# Editing a minibinder against an Escherichia coli tail fiber assembly protein

The target was a tail fiber assembly protein from Escherichia coli. Its binding site combined nonpolar patches on helices and loops with exposed backbone groups and acidic side chains.

Target sequence: MDMCFSATTLAFYPLDMKDGYIAAGTWPDDIVKLTDSERDKYWMKPAPEGKELGSVKGRPAWVNVTLPTHEELVHQAEVKKVFLISEVKSETEMLRTRLALKRIKPDEEALLNAWFDYLDALEMVDISSAPDIEWPTPPAVQAR

Starting binder sequence: SFERQKELVREAYAKQYPIIELIAEALKKGEKVDKEKLEALFKDFRRALMEVVIYVDNQSDKPQLLKFYDFVKKVLESQ

Predicted starting complex, target first:
Amino acid sequence: MDMCFSATTLAFYPLDMKDGYIAAGTWPDDIVKLTDSERDKYWMKPAPEGKELGSVKGRPAWVNVTLPTHEELVHQAEVKKVFLISEVKSETEMLRTRLALKRIKPDEEALLNAWFDYLDALEMVDISSAPDIEWPTPPAVQAR
Amino acid sequence: SFERQKELVREAYAKQYPIIELIAEALKKGEKVDKEKLEALFKDFRRALMEVVIYVDNQSDKPQLLKFYDFVKKVLESQ
């Protein structure tokens, strides 16, 4: 797969997907086509110890790690919050079904309420406080 | 462990391949991406990404994985 790189975005762009990036308005102005050796070295490869992906003269290179920015940490927290909220839906599906069928037992209803208390706490998380976020603890998963 | 953290990163990168193939094949044929398939593959990638975000101490690969996450979200929103 022919690969391109942008030093401005520090990202890789498969040439076969160019039209998709152009349609989305996200094809960078500084695109360079990579050699097969550069693609195989840098694209979707874990960084070596103490290194991260950077650029030298517009081409990919392993550079010394830097501390994450506050914006990067906030973005990580946002992704985590969205994921944990979606997990509440998955974990409560059976309990919600039992409630709808009027087959829920008292201990199951208490567990369902605990999941919604957790969801409420998740929705209140302020991701702008990253990395100093106190994540709520989910209820114990019922053995099945 | 340090070796387990490296495995989590490799697993997250590996989950990108099926997504890239699905999107590239649709573009090659001039067709819309199969949204149901993309959502399933994205769920697998997102779970692998979360393991990295939570359990991997080193930040080196997180920006690349998160950029791919954001890209796939944009593709899903445009369908």
């Amino acid at each position: 797969m022919d690969m391109c790189f942008s030093a401005t975005t520090l990202a890789f762009y498969p040439l076969d997907m160019k039209d998709g990036y152009i349609a989305a308005g996200t094809w960078p102005d500084d695109i360079v086509k990579l050699t097969d050796s550069e693609r195989d070295k840098y694209w979707m490869k874990p960084a070596p110890e103490g290194k991260e992906l950077g650029s030298v003269k517009g081409r990919p290179a392993w550079v010394n790690v830097t501390l994450p920015t506050h914006e990067e940490l906030v973005h990580q927290a946002e992704v985590k919050k969205v994921f944990l909220i979606s997990e509440v839906k998955s974990e409560t599906e059976m309990l919600r079904t039992r409630l709808a069928l009027k087959r829920i037992k008292p201990d199951e209803e208490a567990l369902l309420n605990a999941w919604f208390d957790y969801l409420d706490a998740l929705e209140m998380v302020d991701i702008s406080s990253a990395p100093d976020i106190e994540w709520p603890t989910p209820p114990a998963v019922q053995a099945r | 462990s340090f070796e387990r953290q490296k495995e989590l990163v490799r697993e997250a990168y590996a989950k990108q391949y099926p997504i890239i193939e699905l999107i590239a094949e649709a573009l090659k044929k001039g067709e819309k991406v199969d949204k149901e398939k993309l959502e399933a593959l994205f769920k697998d990638f997102r779970r692998a990404l979360m393991e990295v975000v939570i359990y991997v101490d080193n930040q080196s690969d997180k920006p690349q994985l998160l950029k791919f996450y954001d890209f796939v979200k944009k593709v899903l929103e445009s369908q």

All structures and binding effects described here were computed, and none was measured.

The binder had 79 residues and three helices. Helix 1 lay against target M17 and the M44–P46 loop, helix 2 met target V79, K80, F83 and E87, and helix 3 formed hydrogen bonds to the target backbone. Each variant was compared with the parent sequence, meaning the best design up to that point.

## S60Q and L66Q

The helix 3 edits S60Q and L66Q were predicted to leave affinity about the same and were not kept. Binder S60 had hydrogen-bonded to the backbone of target K51, whereas Q60 rested against target A47, E52 and V65. Binder L66 had contacted target H75, Q76 and V79, but Q66 only grazed the target in a shifted pose.

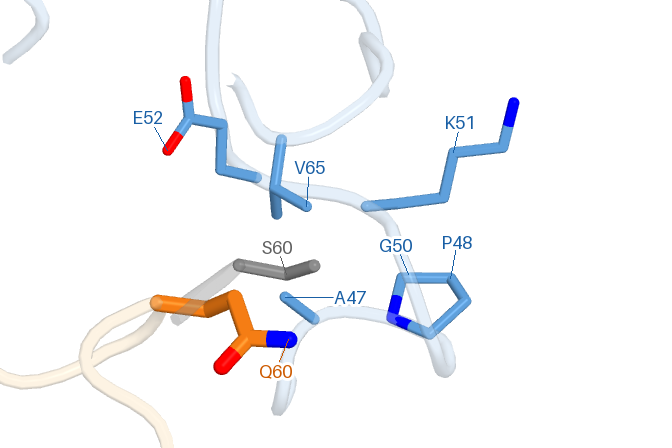
S60Q is shown with the old side chain in gray, the new one in orange, and target residues including A47, K51, E52 and V65 in blue. Only one of the repeated predictions is pictured each time, with dashes for its possible hydrogen bonds; the text follows the consensus of the predictions, so the two can differ.

## Y13R and F71L

Together, Y13R and F71L were predicted to destabilize the complex severely and were discarded. Binder Y13 had lain along target M44, K45 and P46, and binder F71 against target M17 and Y21. The variant could not be placed reliably. Losing aromatic surface was a plausible cause, though neither edit was isolated.

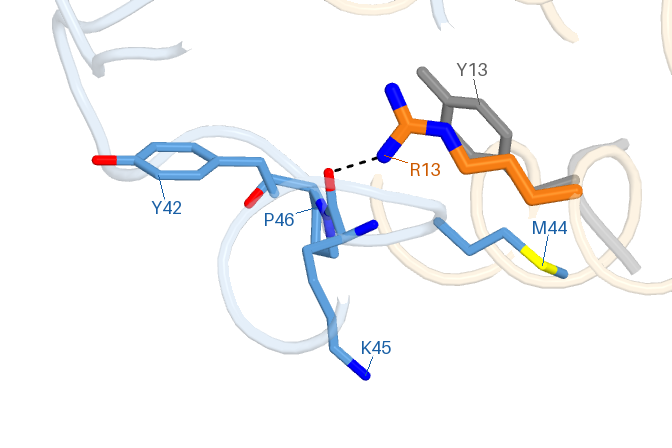
Y13R is shown beside target Y42, M44, K45 and P46.

## S60T and Q64E

The variant with S60T and Q64E was expected to bind much like the parent sequence, which was retained. Binder S60 and Q64 gave up hydrogen bonds to the backbone of target K51 and L10, respectively. As the pose moved, T60 met target E52 and L53, and E64 met target A11 and F12, perhaps compensating.

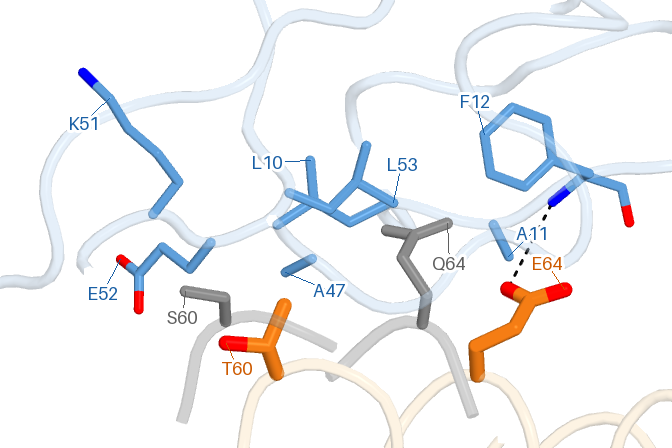
S60T and Q64E appear with target L10, A11, F12, K51, E52 and L53.

## L49K

In helix 2, L49K was expected to reduce affinity and was dropped. The leucine had only brushed target V79, and the lysine found no lasting partner. Nearby, binder R46 and M50 lost contact with target F83 and K80, suggesting that a charge here disturbed the neighboring packing.

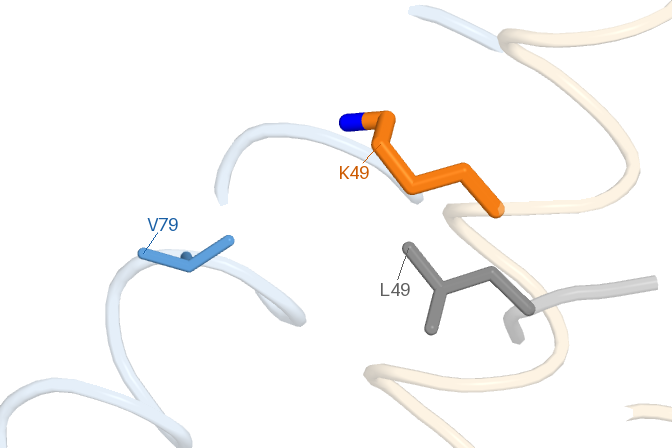
L49K is shown near target V79.

## A24M and K67P

Combining A24M with K67P was expected to give a much weaker binder, so the parent sequence stayed. Binder M24 reached target D16 and M17, but P67 lost the lysine's hydrogen bonds to the backbone of target T9 and L10, and the pose changed. Proline lacks a backbone amide hydrogen and may have disrupted helix 3, although the larger methionine could also have contributed.

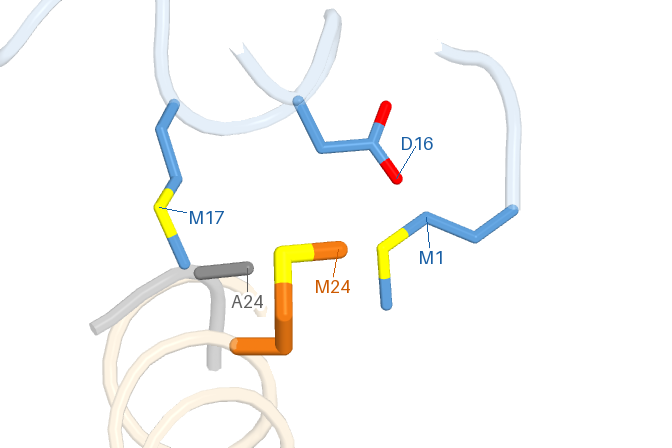
A24M is shown with target M1, D16 and M17.

## Y69K

The helix 3 edit Y69K was predicted to stabilize the complex, and this variant became the parent sequence. Binder Y69 had leaned on target V79, while K69 lay against target F83. Lysine's hydrocarbon stem can cover an aromatic ring while its charge stays in water, which may have suited this spot. Contacts also changed elsewhere: binder Y17 gained target W43, and binder I20 gained target P14 and M17, so the benefit need not have been local.

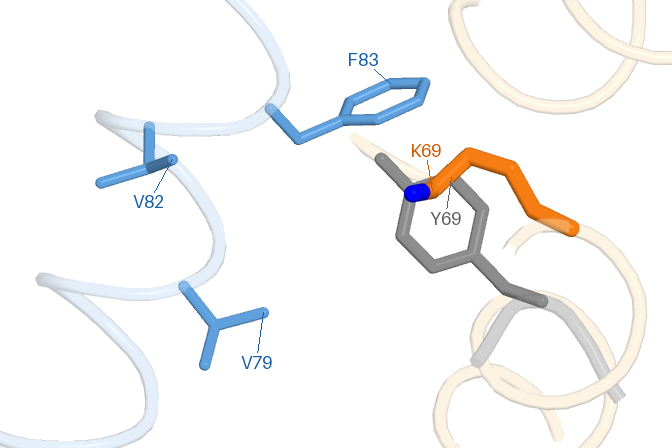
Y69K appears beside target V79, V82 and F83.

## K67L

On its own, K67L was expected to reduce affinity sharply and was not adopted. Binder K67 had hydrogen-bonded to the backbone of target T9. Leucine's side chain could not do so, and merely skimmed target T9, A11 and Y13. Binder Y13 also lost contact with target K45 and P46, leaving it unclear which loss mattered.

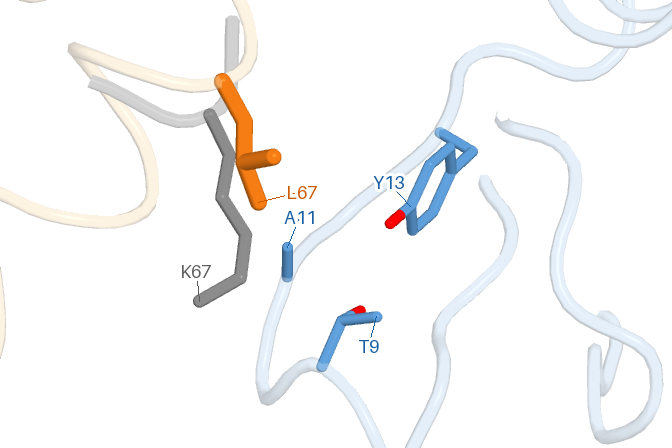
K67L is shown with target T9, A11 and Y13.

## K15H and Y17Q

Predicted affinity hardly moved with the helix 1 edits K15H and Y17Q, and the parent sequence was unchanged. Neither side chain at binder position 15 engaged the target consistently. Binder Y17 had touched target W43 and M44, while Q17 kept only M44, suggesting that the ring was dispensable.

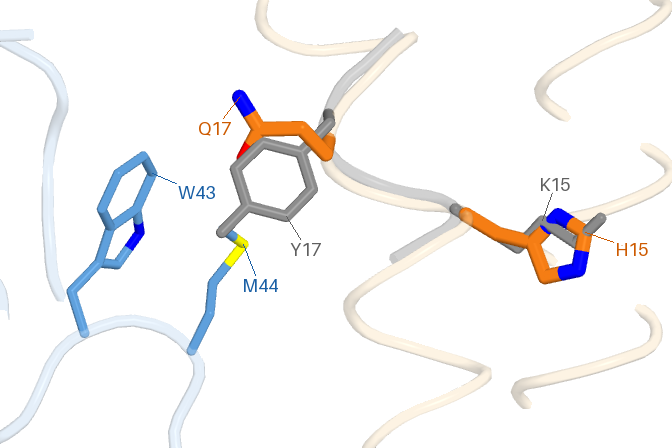
Y17Q and K15H are shown with target W43 and M44.

## Y13W and Q59N

The pair Y13W and Q59N was predicted to destabilize the complex greatly and was set aside. Binder Y13 had fitted against the target M44–P46 loop, whereas binder Q59 had scarcely reached target Q76. Tryptophan may have been too bulky for the loop, but no dependable bound structure emerged to test that idea.

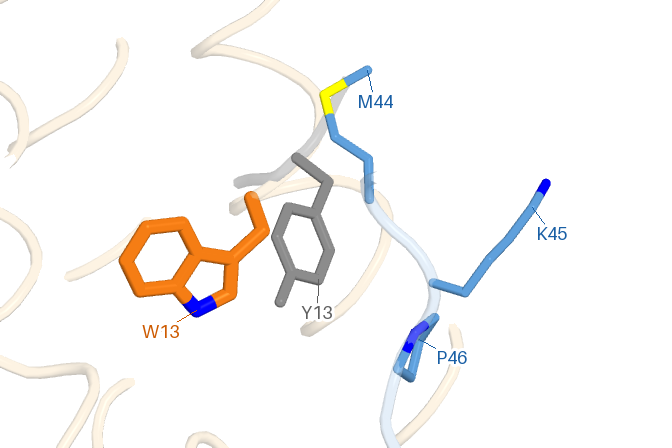
Y13W, overlaid on the parent sequence's pose, is shown with target M44, K45 and P46.

## D61M and L66G

A far weaker binder was expected from D61M with L66G, and neither was carried forward. Binder D61 had touched target P46 and hydrogen-bonded to the backbone of target A47, but methionine made only glancing contact. Binder G66 lost the leucine's contact with target F83. Either loss, or glycine's tendency to loosen helices, could have been responsible.

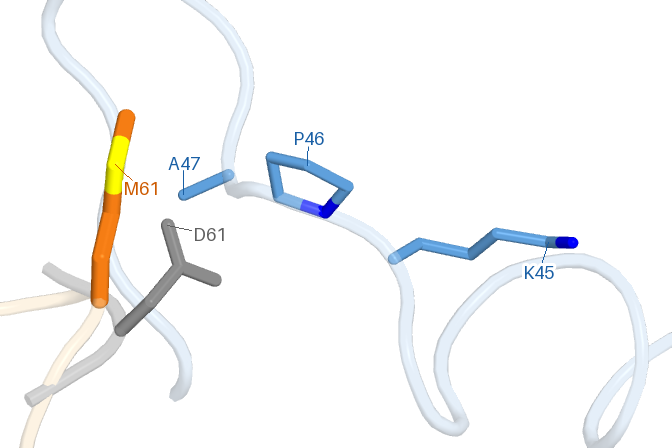
D61M appears near target K45, P46 and A47.

## Q16I and V53W

Introducing Q16I and V53W was expected to reduce affinity greatly, so both were rejected. Binder Q16 had rested on target M44, and binder V53 had nestled among target K80, F83 and L84. The variant's placement was uncertain, so crowding by tryptophan in a valine-sized space remained only a possible explanation.

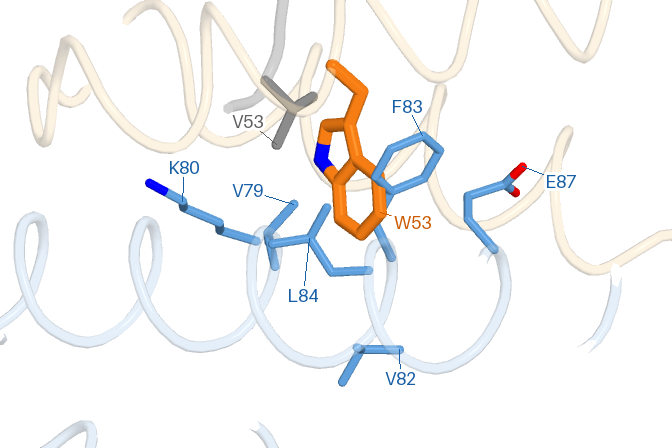
V53W, overlaid on the parent sequence's pose, is shown with target residues including K80, F83 and L84.

## Y17F and R47K

The conservative edits Y17F and R47K left the predicted stability of the complex essentially unchanged and were not kept. Binder F17 held the same target partners, W43 and M44, without the hydroxyl. Binder R47 had formed a salt bridge with target E91, which K47 hardly reached. New contacts elsewhere, including binder K28 with target D16, may have offset this.

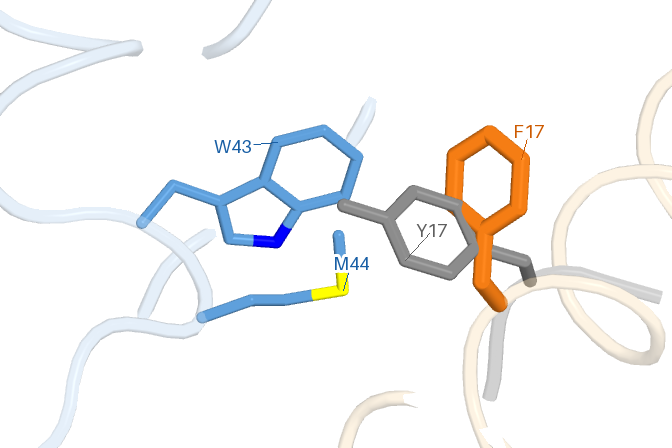
Y17F is shown beside target W43 and M44.

## Y17Q and K67L

Made together, Y17Q and K67L were expected to enhance affinity, and both entered the parent sequence. Binder Q17 loosened its contact with target W43 and M44, and binder L67 again lacked the hydrogen bond to target T9. Elsewhere, binder N58 and S60 gained hydrogen bonds to the backbone of target K51 and L53, respectively.

K67L had been strongly unfavorable alone, and Y17Q had appeared neutral alongside K15H. The local contacts did not explain this reversal, but it showed that an edit's predicted effect could depend on another helix.

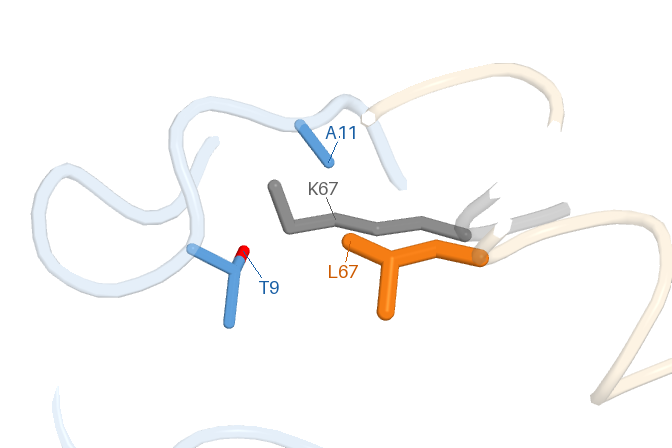
K67L appears with target T9 and A11.

## N58H

The loop edit N58H was predicted to make little difference to affinity, and the parent sequence stood. Histidine lost the asparagine's hydrogen bond to the backbone of target K51 and made no persistent contact in its place. That bond therefore seemed unlikely to explain the preceding gain by itself.

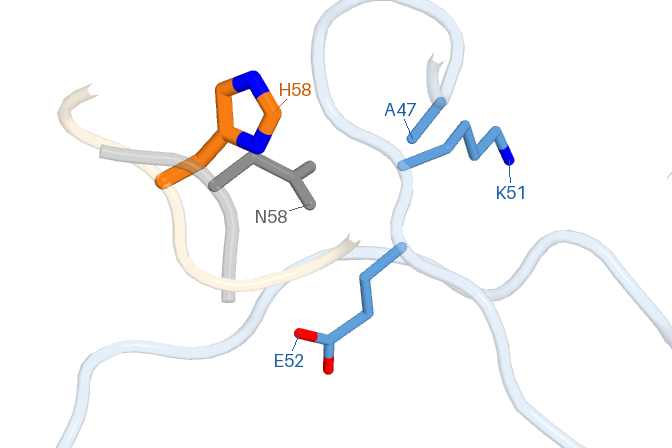
N58H is shown near target A47, K51 and E52.

## R47W and P63S

The variant carrying R47W and P63S was expected to be a stronger binder and became the parent sequence. In helix 2, binder R47 gave up its salt bridge with target E91, and W47 settled against target E91, W115, V141 and R144. The broad indole ring plausibly suited this mix of nonpolar groups and long side-chain stems. Binder position 63 had no regular target contact before or after, but removing proline might have eased helix 3, so the credit could not be assigned to either edit.

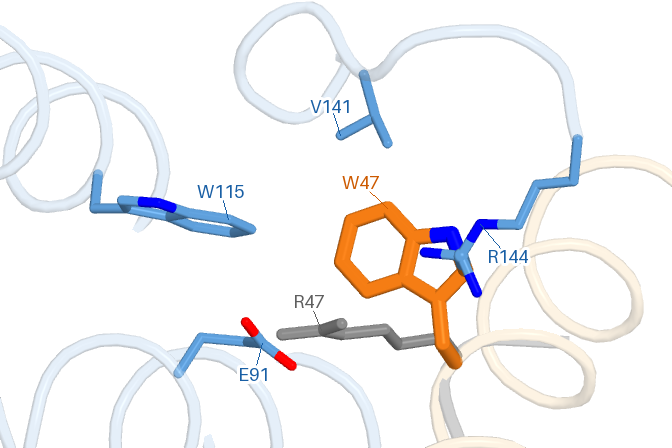
R47W is shown among target E91, W115, V141 and R144.

## Q16F and F71Y

With Q16F and F71Y, the complex was predicted to be destabilized, and the edits were dropped. Binder F16 touched target M44, as glutamine had. Binder F71 had contacted target M17, G20, Y21 and A24, whereas Y71 kept only M17 and Y21, and binder K74 also lost target A24. The added hydroxyl may have fitted this largely nonpolar patch poorly, though its effect was not separated from that of Q16F.

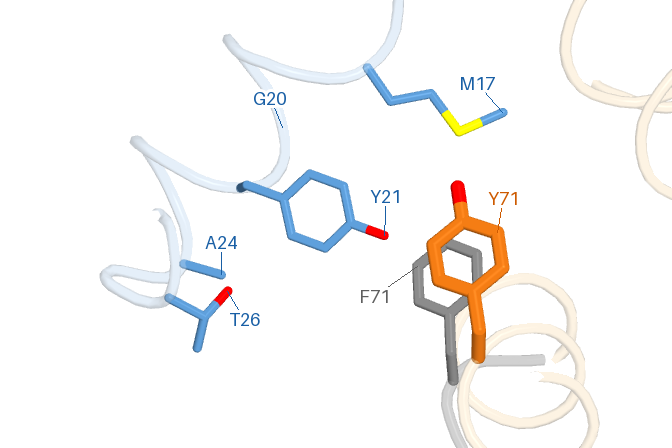
F71Y appears with target M17, G20, Y21, A24 and T26.

## The design with Y17Q, R47W, P63S, K67L and Y69K

The best design carried Y17Q, R47W, P63S, K67L and Y69K. It was expected to be a much stronger binder than the start, and its interface was modelled with confidence.

Final binder sequence: SFERQKELVREAYAKQQPIIELIAEALKKGEKVDKEKLEALFKDFRWALMEVVIYVDNQSDKSQLLLFKDFVKKVLESQ

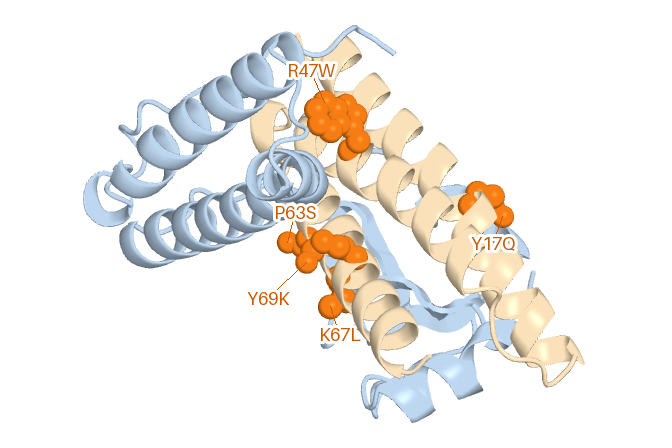
The whole final complex is shown with the target in pale blue, the binder in pale orange, and side chains that differ from the start as orange spheres.

## What the predictions favored

In helix 2, the predictions favored nonpolar side chains: binder L49, M50, V53 and I54 around target F83 and L84, and W47, introduced with S63, beside target W115. Binder Y13 covered target M44 and K45, while binder I20, I23, L27 and F71 gathered around target M17. In helix 3, lysine was preferred to tyrosine at position 69, and the small polar S60 and D61 hydrogen-bonded to the target backbone, although position 60 tolerated alternatives. Binder L67 was favored only alongside Q17.

The predictions argued directly against lysine at binder position 49 and against K67L alone. Paired edits gave less certain grounds for avoiding replacement of binder Y13, D61 or F71, extra bulk at position 53, nonpolar residues at position 16, and new glycine or proline within helix 3.